The starting design is an antibody Fv that sits across the strands and adjoining loops of a YD repeat protein from Leptotrichiaceae, possibly a single domain of that protein.

Target: MSEYLSDKPKKLIIKDKNGNIKNYQEFEHNNNGDPIYYKKVENERTTVELTYEYEYDEIGRKKVTKIADLITDNITIMEYEY

Starting design: VH: QVQLQESGPGLVAPSQSLSITCTVSGFSLSSFDVNWVRQPPGKGLEWLGMIGPFDYKGYNSALKSRLSISKDNSKSQVFLKMNSLHTDDTARYYCARDQNAALDYWGQGTTLTVSS VL: DIVLTQSPASLSASVGETVTITCRASGNIDDFLAWYQQKQGKSPQLLVYYADDLEDGVPSRFSGSGSGTQYSLKINSLQPDDFGSYYCQHNYRPPFTFGGGTKLEIK

The two are predicted to dock like this:
């Protein structure tokens, strides 16, 4: 049975010994449980920020994944053959 | 408790391929980057590459045509593959966890010898 | 690629002395610099991250400093346990290169 609600975490927060938050990650997923957004912050600076788009075949398998790197503006396209 | 452990073939012939497995515990590969680093005998540390939570990857520029890093989150394993081995690839190979833009936990390393 | 030039390549000092090891980056790395200690036959151990933040459990006689392209590791009041090799590494953008290392011998 597929579920359309994700139970995956939306944030991972890393506190130092003084309770300060200098590092964290943010996640978003679509109803298939595949990531659509990822952000990493290190030393208060965004070091990774990605968006994902998918095409699925008629039985729900990935046909195409497009990854956009928002920091570098690079695009990666992955195509799958079954 | 965070741990990383490398396992590999030990001895491989030139021109063949290498596969080393890093098995991790105490943290999730869905949340942390893992890096690969090697050290030839008597020499310094050389960064090989890394893999992040959602297949974000980086590779050493001089080696990237021969390297492939992948992982299986459900098995807590990271894989390093290297093709077209040379005797210069003889080294101790480490995997290490990245936190705070630094490698805070390292495996004990596994030695690869490339020899006829 | 950003190249880290580490100096000196080797150095010898007495217990109780203070030493400084330097790491020069070929471009700005914005404090994304780490220092590691490696004792003979052991895996490296993290000392400092973000240029000047001390890893938990590392003695306070170790300190990092610097910014931009110039970074240093200072070891106050050297102890016998401090001998070994020291490496800097940047984590600014891939490849995350290491410096060439500094071998520290205690007299």
């Amino acid at each position: 049975m597929s579920e359309y609600l994700s139970d995956k975490p939306k944030k991972l927060i890393i506190k130092d010994k003084n309770g300060n938050i200098k590092n964290y990650q943010e996640f978003e997923h679509n109803n298939n449980g595949d990531p659509i957004y990822y952000k990493k912050v290190e030393n208060e600076r965004t070091t990774v920020e990605l968006t994902y788009e998918y095409e699925y075949d008629e039985i729900g398998r990935k046909k195409v994944t497009k990854i956009a790197d928002l920091i570098t503006d690079n695009i990666t396209i992955m195509e799958y053959e079954y | 408790q965070v741990q990383l452990q490398e396992s590999g073939p030990g001895l491989v012939a030139p021109s063949q391929s290498l596969s080393i497995t890093c098995t991790v515990s105490g943290f999730s590969l869905s949340s942390f980057d893992v890096n690969w680093v090697r050290q030839p005998p008597g020499k310094g540390l050389e960064w090989l590459g890394m893999i992040g939570p959602f297949d974000y990857k980086g590779y050493n520029s001089a080696l990237k045509s021969r390297l492939s890093i992948s992982k299986d989150n459900s098995k807590s394993q990271v894989f390093l593959k290297m093709n077209s081995l040379h005797t210069d690839d003889t080294a101790r190979y480490y995997c290490a966890r990245d936190q705070n833009a630094a490698l805070d936990y390292w495996g004990q390393g596994t030695t690869l010898t490339v020899s006829s | 690629d950003i190249v880290l030039t580490q100096s000196p390549a080797s150095l010898s000092a007495s217990v109780g002395e203070t030493v400084t090891i330097t790491c020069r980056a070929s471009g700005n790395i914005d404090d994304f610099l780490a220092w590691y200690q490696q004792k003979q036959g052991k895996s490296p151990q993290l000392l400092v991250y973000y240029a000047d933040d001390l890893e938990d459990g590392v003695p306070s006689r170790f300190s990092g400093s610097g910014s931009g392209t110039q970074y240093s590791l200072k070891i106050n009041s050297l102890q016998p346990d401090d001998f070994g090799s020291y490496y800097c590494q940047h984590n600014y953008r891939p490849p995350f290169t290491f410096g060439g290392g500094t071998k520290l011998e205690i007299k």

Residues are numbered sequentially along each chain, not by an antibody convention. Heavy-chain Pro53, Phe54 and Tyr56 cover a largely hydrophobic patch that includes target Phe27, Tyr38, Leu50 and Tyr52. The light chain meets the more polar stretch from target Glu42 to Thr47. Salt bridges join heavy-chain Asp33 to target Lys40, and light-chain Asp30 to target Arg45.

All structures and outcomes here come from comparing computed models, and none is measured. Each candidate is built on and judged against the parent, the best design up to that point.

Adding heavy-chain Asn100His/light-chain Tyr50Phe should leave predicted binding about the same. Both original side chains hydrogen-bond to target Asn23, and the tyrosine also bonds to the backbone of target Asn43. These bonds disappear, although Phe50 still lies against target Glu42 and Asn43, and His100 meets target Lys22. The pose shifts, and light-chain Asp30 loses its salt bridge. The contacts do not explain why so much change costs so little. The parent stays.

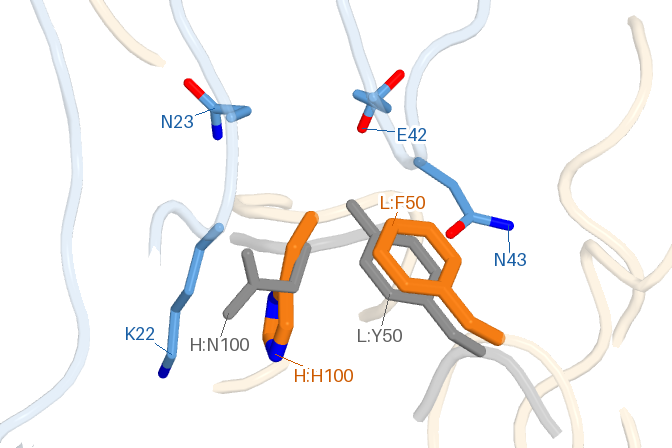
Light-chain Tyr50Phe and heavy-chain Asn100His near target Lys22, Asn23, Glu42 and Asn43, with old side chains gray, new ones orange and target residues blue. Throughout, dashed lines are the polar contacts of just the one model drawn; only those that persist from model to model count as bonds in the text.

Heavy-chain Ala101Tyr/light-chain Phe32Asn, compared with the parent, produces looser predicted binding. Ala101, in CDR-H3, makes a backbone hydrogen bond to target Glu42, while Phe32 spreads over target Glu42, Asn43, Arg45 and Thr47. The candidate has no reliable pose, so its new contacts are unknown. Tyrosine may crowd the alanine's site, or asparagine may be too small and polar to replace the ring.

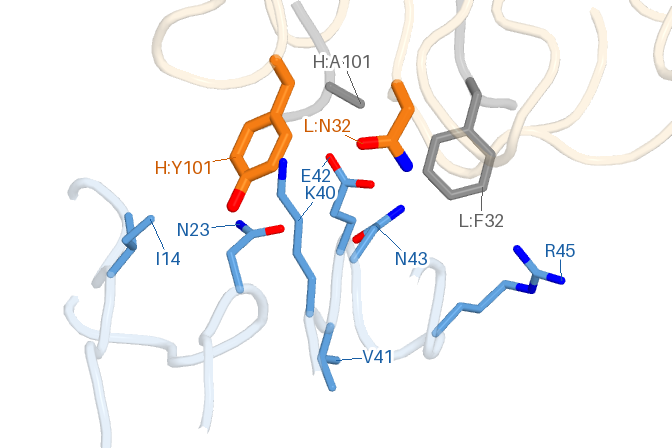
Heavy-chain Ala101Tyr and light-chain Phe32Asn beside target Lys40, Glu42, Asn43 and Arg45.

Relative to the parent, heavy-chain Asn100Gly seems to leave modelled complex formation unaffected. Glycine only grazes target Asn23 and Glu42, and both this position and light-chain Tyr50 lose their hydrogen bonds to Asn23. New contacts may compensate: the heavy-chain Gln99 backbone bonds to Asn23, heavy-chain Phe32 reaches target Ile14, and light-chain Tyr49 meets target Lys22. The swap is not kept.

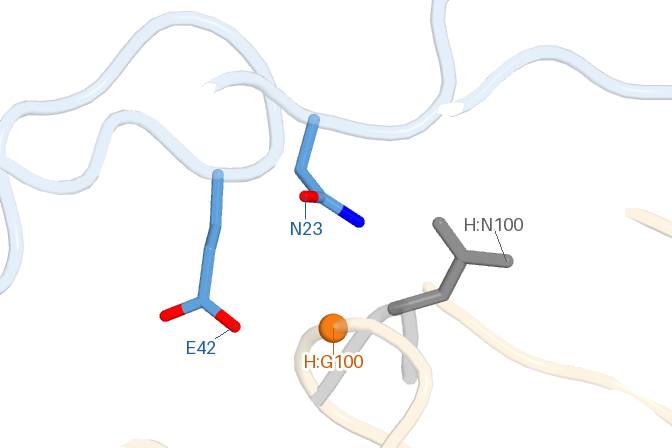
Heavy-chain Asn100Gly with target Asn23 and Glu42.

With heavy-chain Tyr56Leu/Ala101Asn, predicted binding deteriorates. Tyr56, in CDR-H2, rests on target Val48 and Leu50. Leucine is hydrophobic but shorter and lacks a flat face, and asparagine adds polar bulk where Ala101 approaches target Glu42. Either could be responsible, since the candidate cannot be placed with confidence.

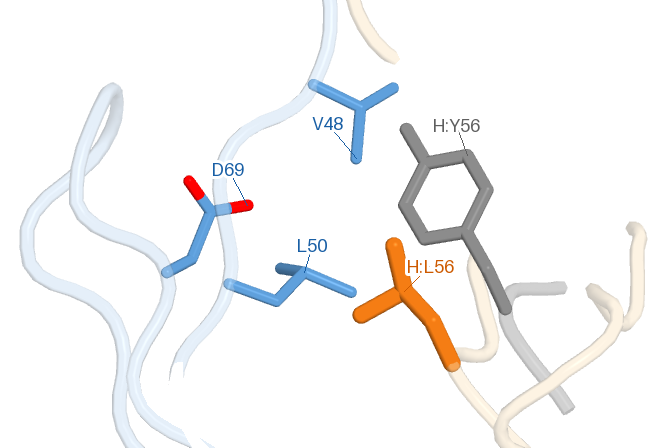
Heavy-chain Tyr56Leu near target Val48, Leu50 and Asp69.

Heavy-chain Ser31Leu/light-chain Asp30Glu likely makes the design a much tighter binder in the model. Ser31, in CDR-H1, offers only a backbone hydrogen bond to target Gln25. Leucine preserves that bond and adds packing against target Leu12 and Phe27. Glu30, one methylene longer than aspartate, retains the salt bridge to target Arg45. Burying more nonpolar surface is a plausible source of the gain, but neither swap is tested alone. This candidate becomes the parent.

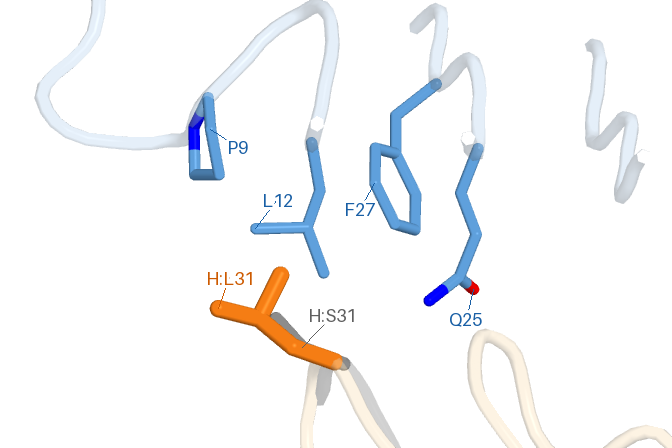
Heavy-chain Ser31Leu among target Pro9, Leu12, Gln25 and Phe27.

The heavy-chain Tyr56Met/light-chain Phe32Met variant is predicted to lose a great deal of affinity. It gives up the ring on target Val48 and Leu50 along with the ring on target Glu42, Asn43, Arg45 and Thr47, and no dependable pose emerges. Flexible methionine may be a poor substitute for a broad, rigid surface at one or both sites.

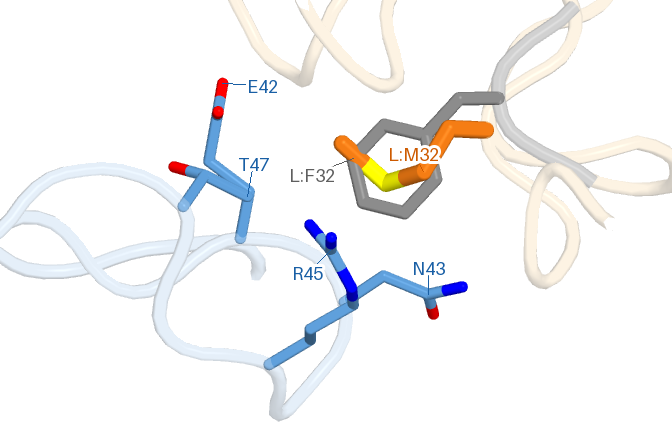
Light-chain Phe32Met beside target Glu42, Asn43, Arg45 and Thr47.

Adding heavy-chain Pro53Phe/Ala101Pro should make predicted binding far weaker. In the parent, the compact Pro53 fits against target Phe27 and Tyr38, where phenylalanine may not have room. Proline at position 101 removes the backbone NH, the likely donor to target Glu42, and constrains the loop. The placement is too uncertain to check either explanation.

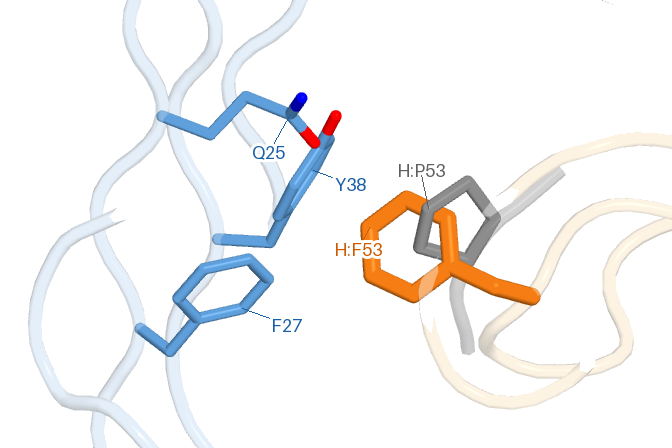
Heavy-chain Pro53Phe near target Gln25, Phe27 and Tyr38.

Heavy-chain Phe54Trp, compared with the parent, produces looser computed binding. Tryptophan touches the same target residues as phenylalanine, namely Phe27, His29, Pro35, Tyr38 and Tyr52, and gains a hydrogen bond to Tyr52 involving the backbone. These contacts do not account for the loss, though the larger ring may fit with some strain. Phe54 remains for the next candidate.

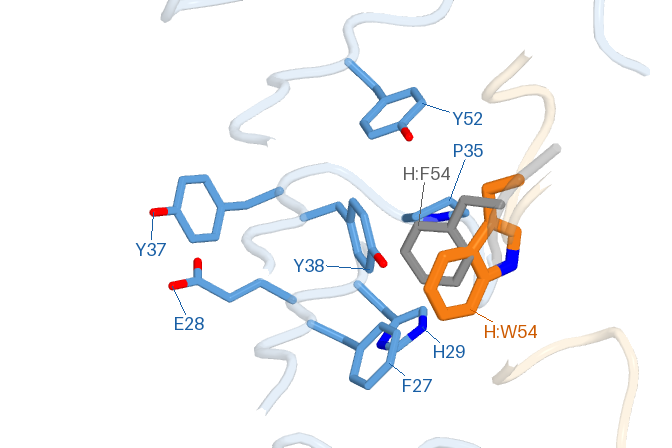
Heavy-chain Phe54Trp among target Phe27, His29, Pro35, Tyr38 and Tyr52.

Relative to the parent, light-chain Tyr92Trp seems to favor complex formation in the model. This CDR-L3 tyrosine lies against target Arg45 in the starting design, but has no persistent contact in the current parent. Tryptophan restores that packing. Its broad, electron-rich indole suits an arginine side chain, which probably explains the gain. The swap is carried forward.

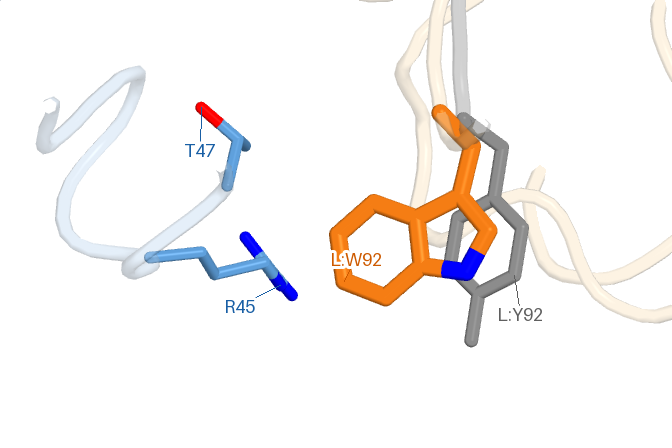
Light-chain Tyr92Trp with target Arg45 and Thr47.

With heavy-chain Phe32Tyr/Phe54Pro, predicted binding improves. Position 32 has no lasting target contact before or after. Pro54 keeps hold of target Pro35, Tyr38 and Tyr52 while giving up Phe27, His29 and Tyr37. Elsewhere, heavy-chain Leu31 gains target Ile14, and heavy-chain Asn100 loses its bond to target Asn23. Proline may stiffen CDR-H2 or let it sit more comfortably, but the credit cannot be divided between the swaps. Both enter the parent.

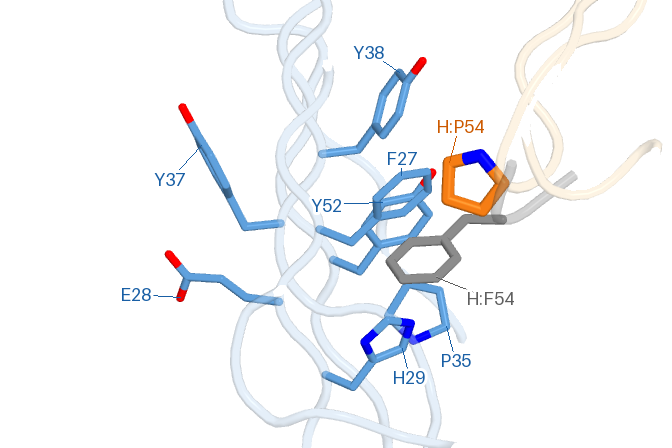
Heavy-chain Phe54Pro among target Phe27, His29, Pro35, Tyr37, Tyr38 and Tyr52.

Heavy-chain Asn100Gly likely makes this newer parent a looser binder in the model. Asparagine and glycine alike only brush target Asn23 and Glu42, so the effect appears indirect. Heavy-chain Leu31 moves from target Ile14 to Leu12, and light-chain Tyr50 loses its bond to Asn23. Heavy-chain Tyr32 picks up Ile14 and heavy-chain Gln99 bonds to target Lys22, apparently without making up the difference. The same swap was neutral earlier, so its cost depends on the surrounding sequence.

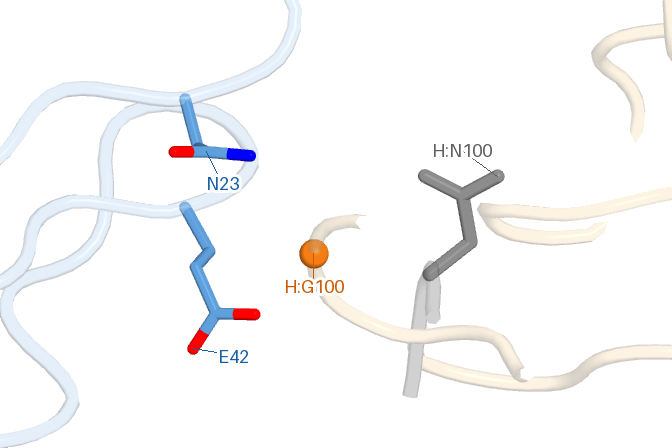
Heavy-chain Asn100Gly beside target Asn23 and Glu42.

The light-chain Ile29Val variant is expected to keep its affinity. Neither residue engages the target consistently, and trimming one carbon from this CDR-L1 side chain seems to matter little. The parent retains isoleucine.

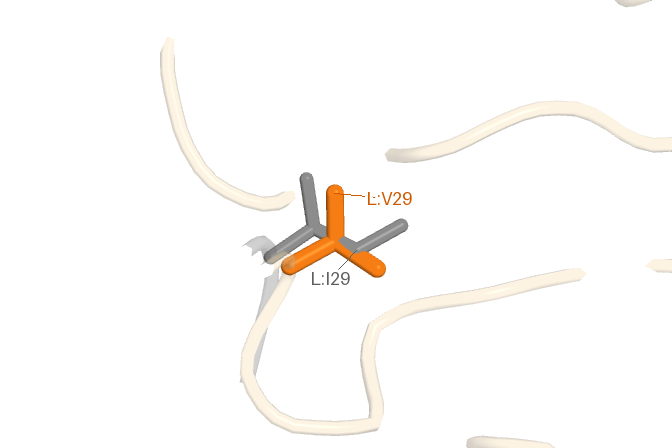
Light-chain Ile29Val, with no target residue close enough to show.

Adding heavy-chain Asn100Gly/light-chain Ile29Val should make modelled binding far weaker. Position 100 still only skims the target, and position 29 stays clear. Heavy-chain Leu31 again trades target Ile14 for Leu12, heavy-chain Tyr32 takes up Ile14, and the heavy-chain Gln99 backbone replaces light-chain Tyr50 in bonding to target Asn23. The contacts leave it unclear why the pair fares worse than glycine alone.

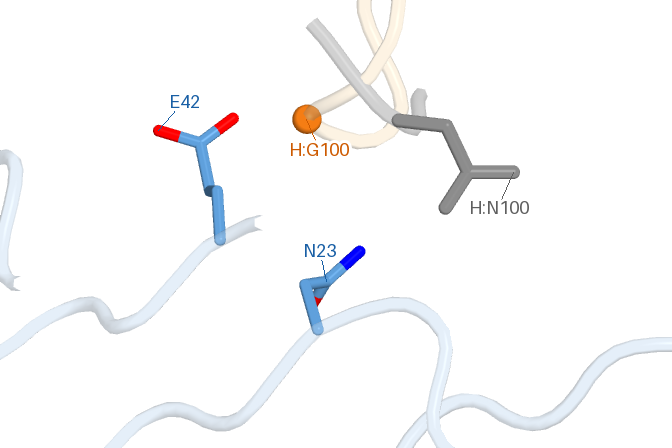
Heavy-chain Asn100Gly near target Asn23 and Glu42, with the old binder laid onto the new pose.

Heavy-chain Gly58Ala/Asn100Gly, compared with the parent, produces looser predicted binding. Position 58, in CDR-H2, makes no regular target contact in either form. The rearrangement around target Ile14 and Asn23 recurs, and heavy-chain Pro53 also lets go of target Phe27. The outcome resembles that of Asn100Gly alone, suggesting that the glycine is the main cause.

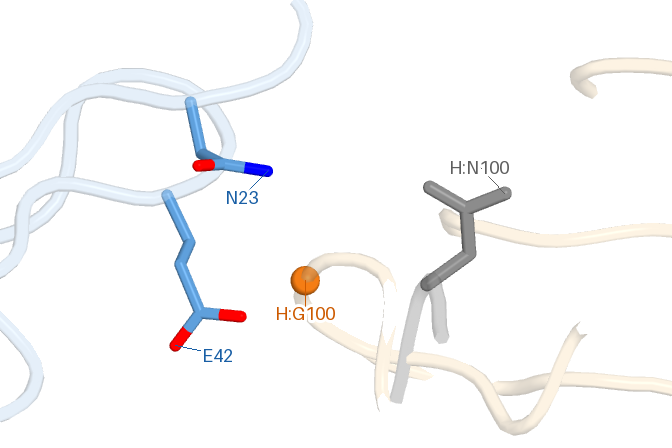
Heavy-chain Asn100Gly with target Asn23 and Glu42.

Relative to the parent, heavy-chain Gly58Ala by itself seems to leave computed complex formation unaffected. The added methyl group finds no partner on the target, which supports blaming Asn100Gly for the preceding loss. The parent is unchanged.

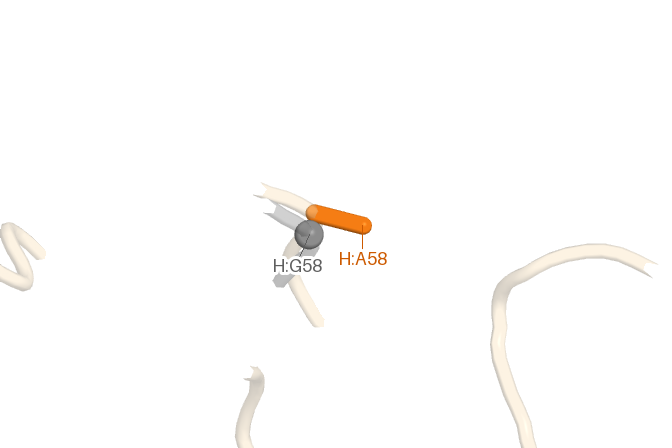
Heavy-chain Gly58Ala, with no target residue near enough to draw.

With heavy-chain Asp98Gly/Asn100Gly, predicted binding holds steady. Asp98 puts a negative charge near target Glu42, and glycine removes it without making a contact of its own. Gly100 just reaches Glu42. Light-chain Tyr50 loses its bond to the target Asn43 backbone but keeps the one to target Asn23. Relief of charge repulsion may offset the cost of Gly100, although Asp98Gly is not tested alone. Neither swap is adopted.

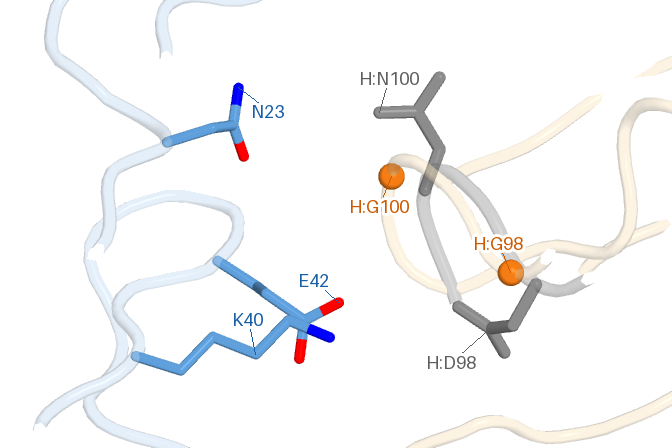
Heavy-chain Asp98Gly/Asn100Gly near target Asn23, Lys40 and Glu42.

Light-chain Asn91Gln likely makes the modelled binder neither tighter nor looser. The longer amide in CDR-L3, like the shorter one, forms no stable contact with the target, and the parent stands.

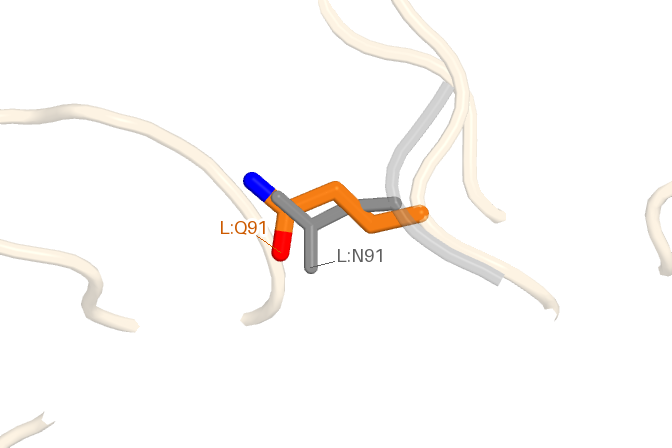
Light-chain Asn91Gln, with no target residue within drawing range.

The heavy-chain Lys57Thr/Asn100Gly variant is predicted to lose affinity sharply. Neither lysine nor threonine at position 57 holds a target contact, and position 100 remains marginal. The changes match those of Asn100Gly alone, including the loss of heavy-chain Leu31 from target Ile14 and of the bond from light-chain Tyr50 to target Asn23. Threonine might disturb CDR-H2, but the contacts do not explain the larger drop.

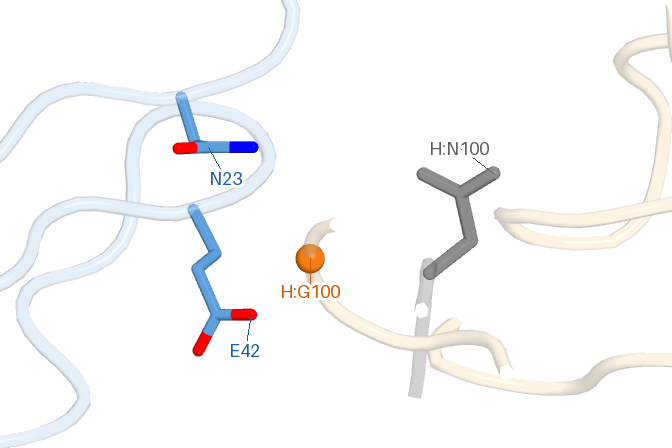
Heavy-chain Asn100Gly beside target Asn23 and Glu42.

The best design overall carries heavy-chain Ser31Leu/Phe32Tyr/Phe54Pro and light-chain Asp30Glu/Tyr92Trp. It is predicted to bind far better than the starting design, with moderate confidence in the modelled interface.

Final design: VH: QVQLQESGPGLVAPSQSLSITCTVSGFSLSLYDVNWVRQPPGKGLEWLGMIGPPDYKGYNSALKSRLSISKDNSKSQVFLKMNSLHTDDTARYYCARDQNAALDYWGQGTTLTVSS VL: DIVLTQSPASLSASVGETVTITCRASGNIEDFLAWYQQKQGKSPQLLVYYADDLEDGVPSRFSGSGSGTQYSLKINSLQPDDFGSYYCQHNWRPPFTFGGGTKLEIK

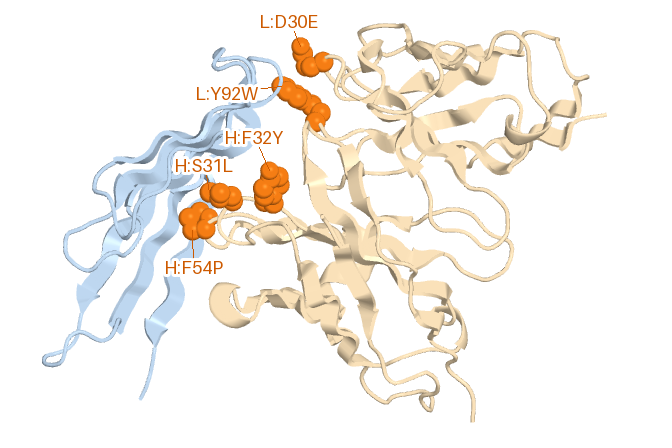
The whole final complex, with the target pale blue, the binder pale orange and side chains that differ from the start as orange spheres.

Against this target, the predictions favor well-fitted nonpolar side chains from the heavy chain: leucine at 31 on target Ile14 and Phe27, compact prolines at 53 and 54 around target Tyr38, and tyrosine at 56 over target Val48 and Leu50. Along the polar stretch they favor light-chain aromatics, with Phe32 across target Glu42 to Thr47 and Trp92 against target Arg45. Acids at heavy-chain 33 and light-chain 30 pair with target Lys40 and Arg45, and a small heavy-chain Ala101 preserves the backbone bond to target Glu42. Light-chain Tyr50 supplies packing and hydrogen bonds, though its hydroxyl appears dispensable in the starting design.

The predictions discourage tryptophan at heavy-chain 54 and, in the improved design, glycine at heavy-chain 100 while Asp98 remains. They also discourage replacing the rings at heavy-chain 56 and light-chain 32 or enlarging heavy-chain 53 and 101, though that evidence comes only from paired swaps with uncertain poses. Conservative swaps away from the contact surface, made alone, offer no predicted gain.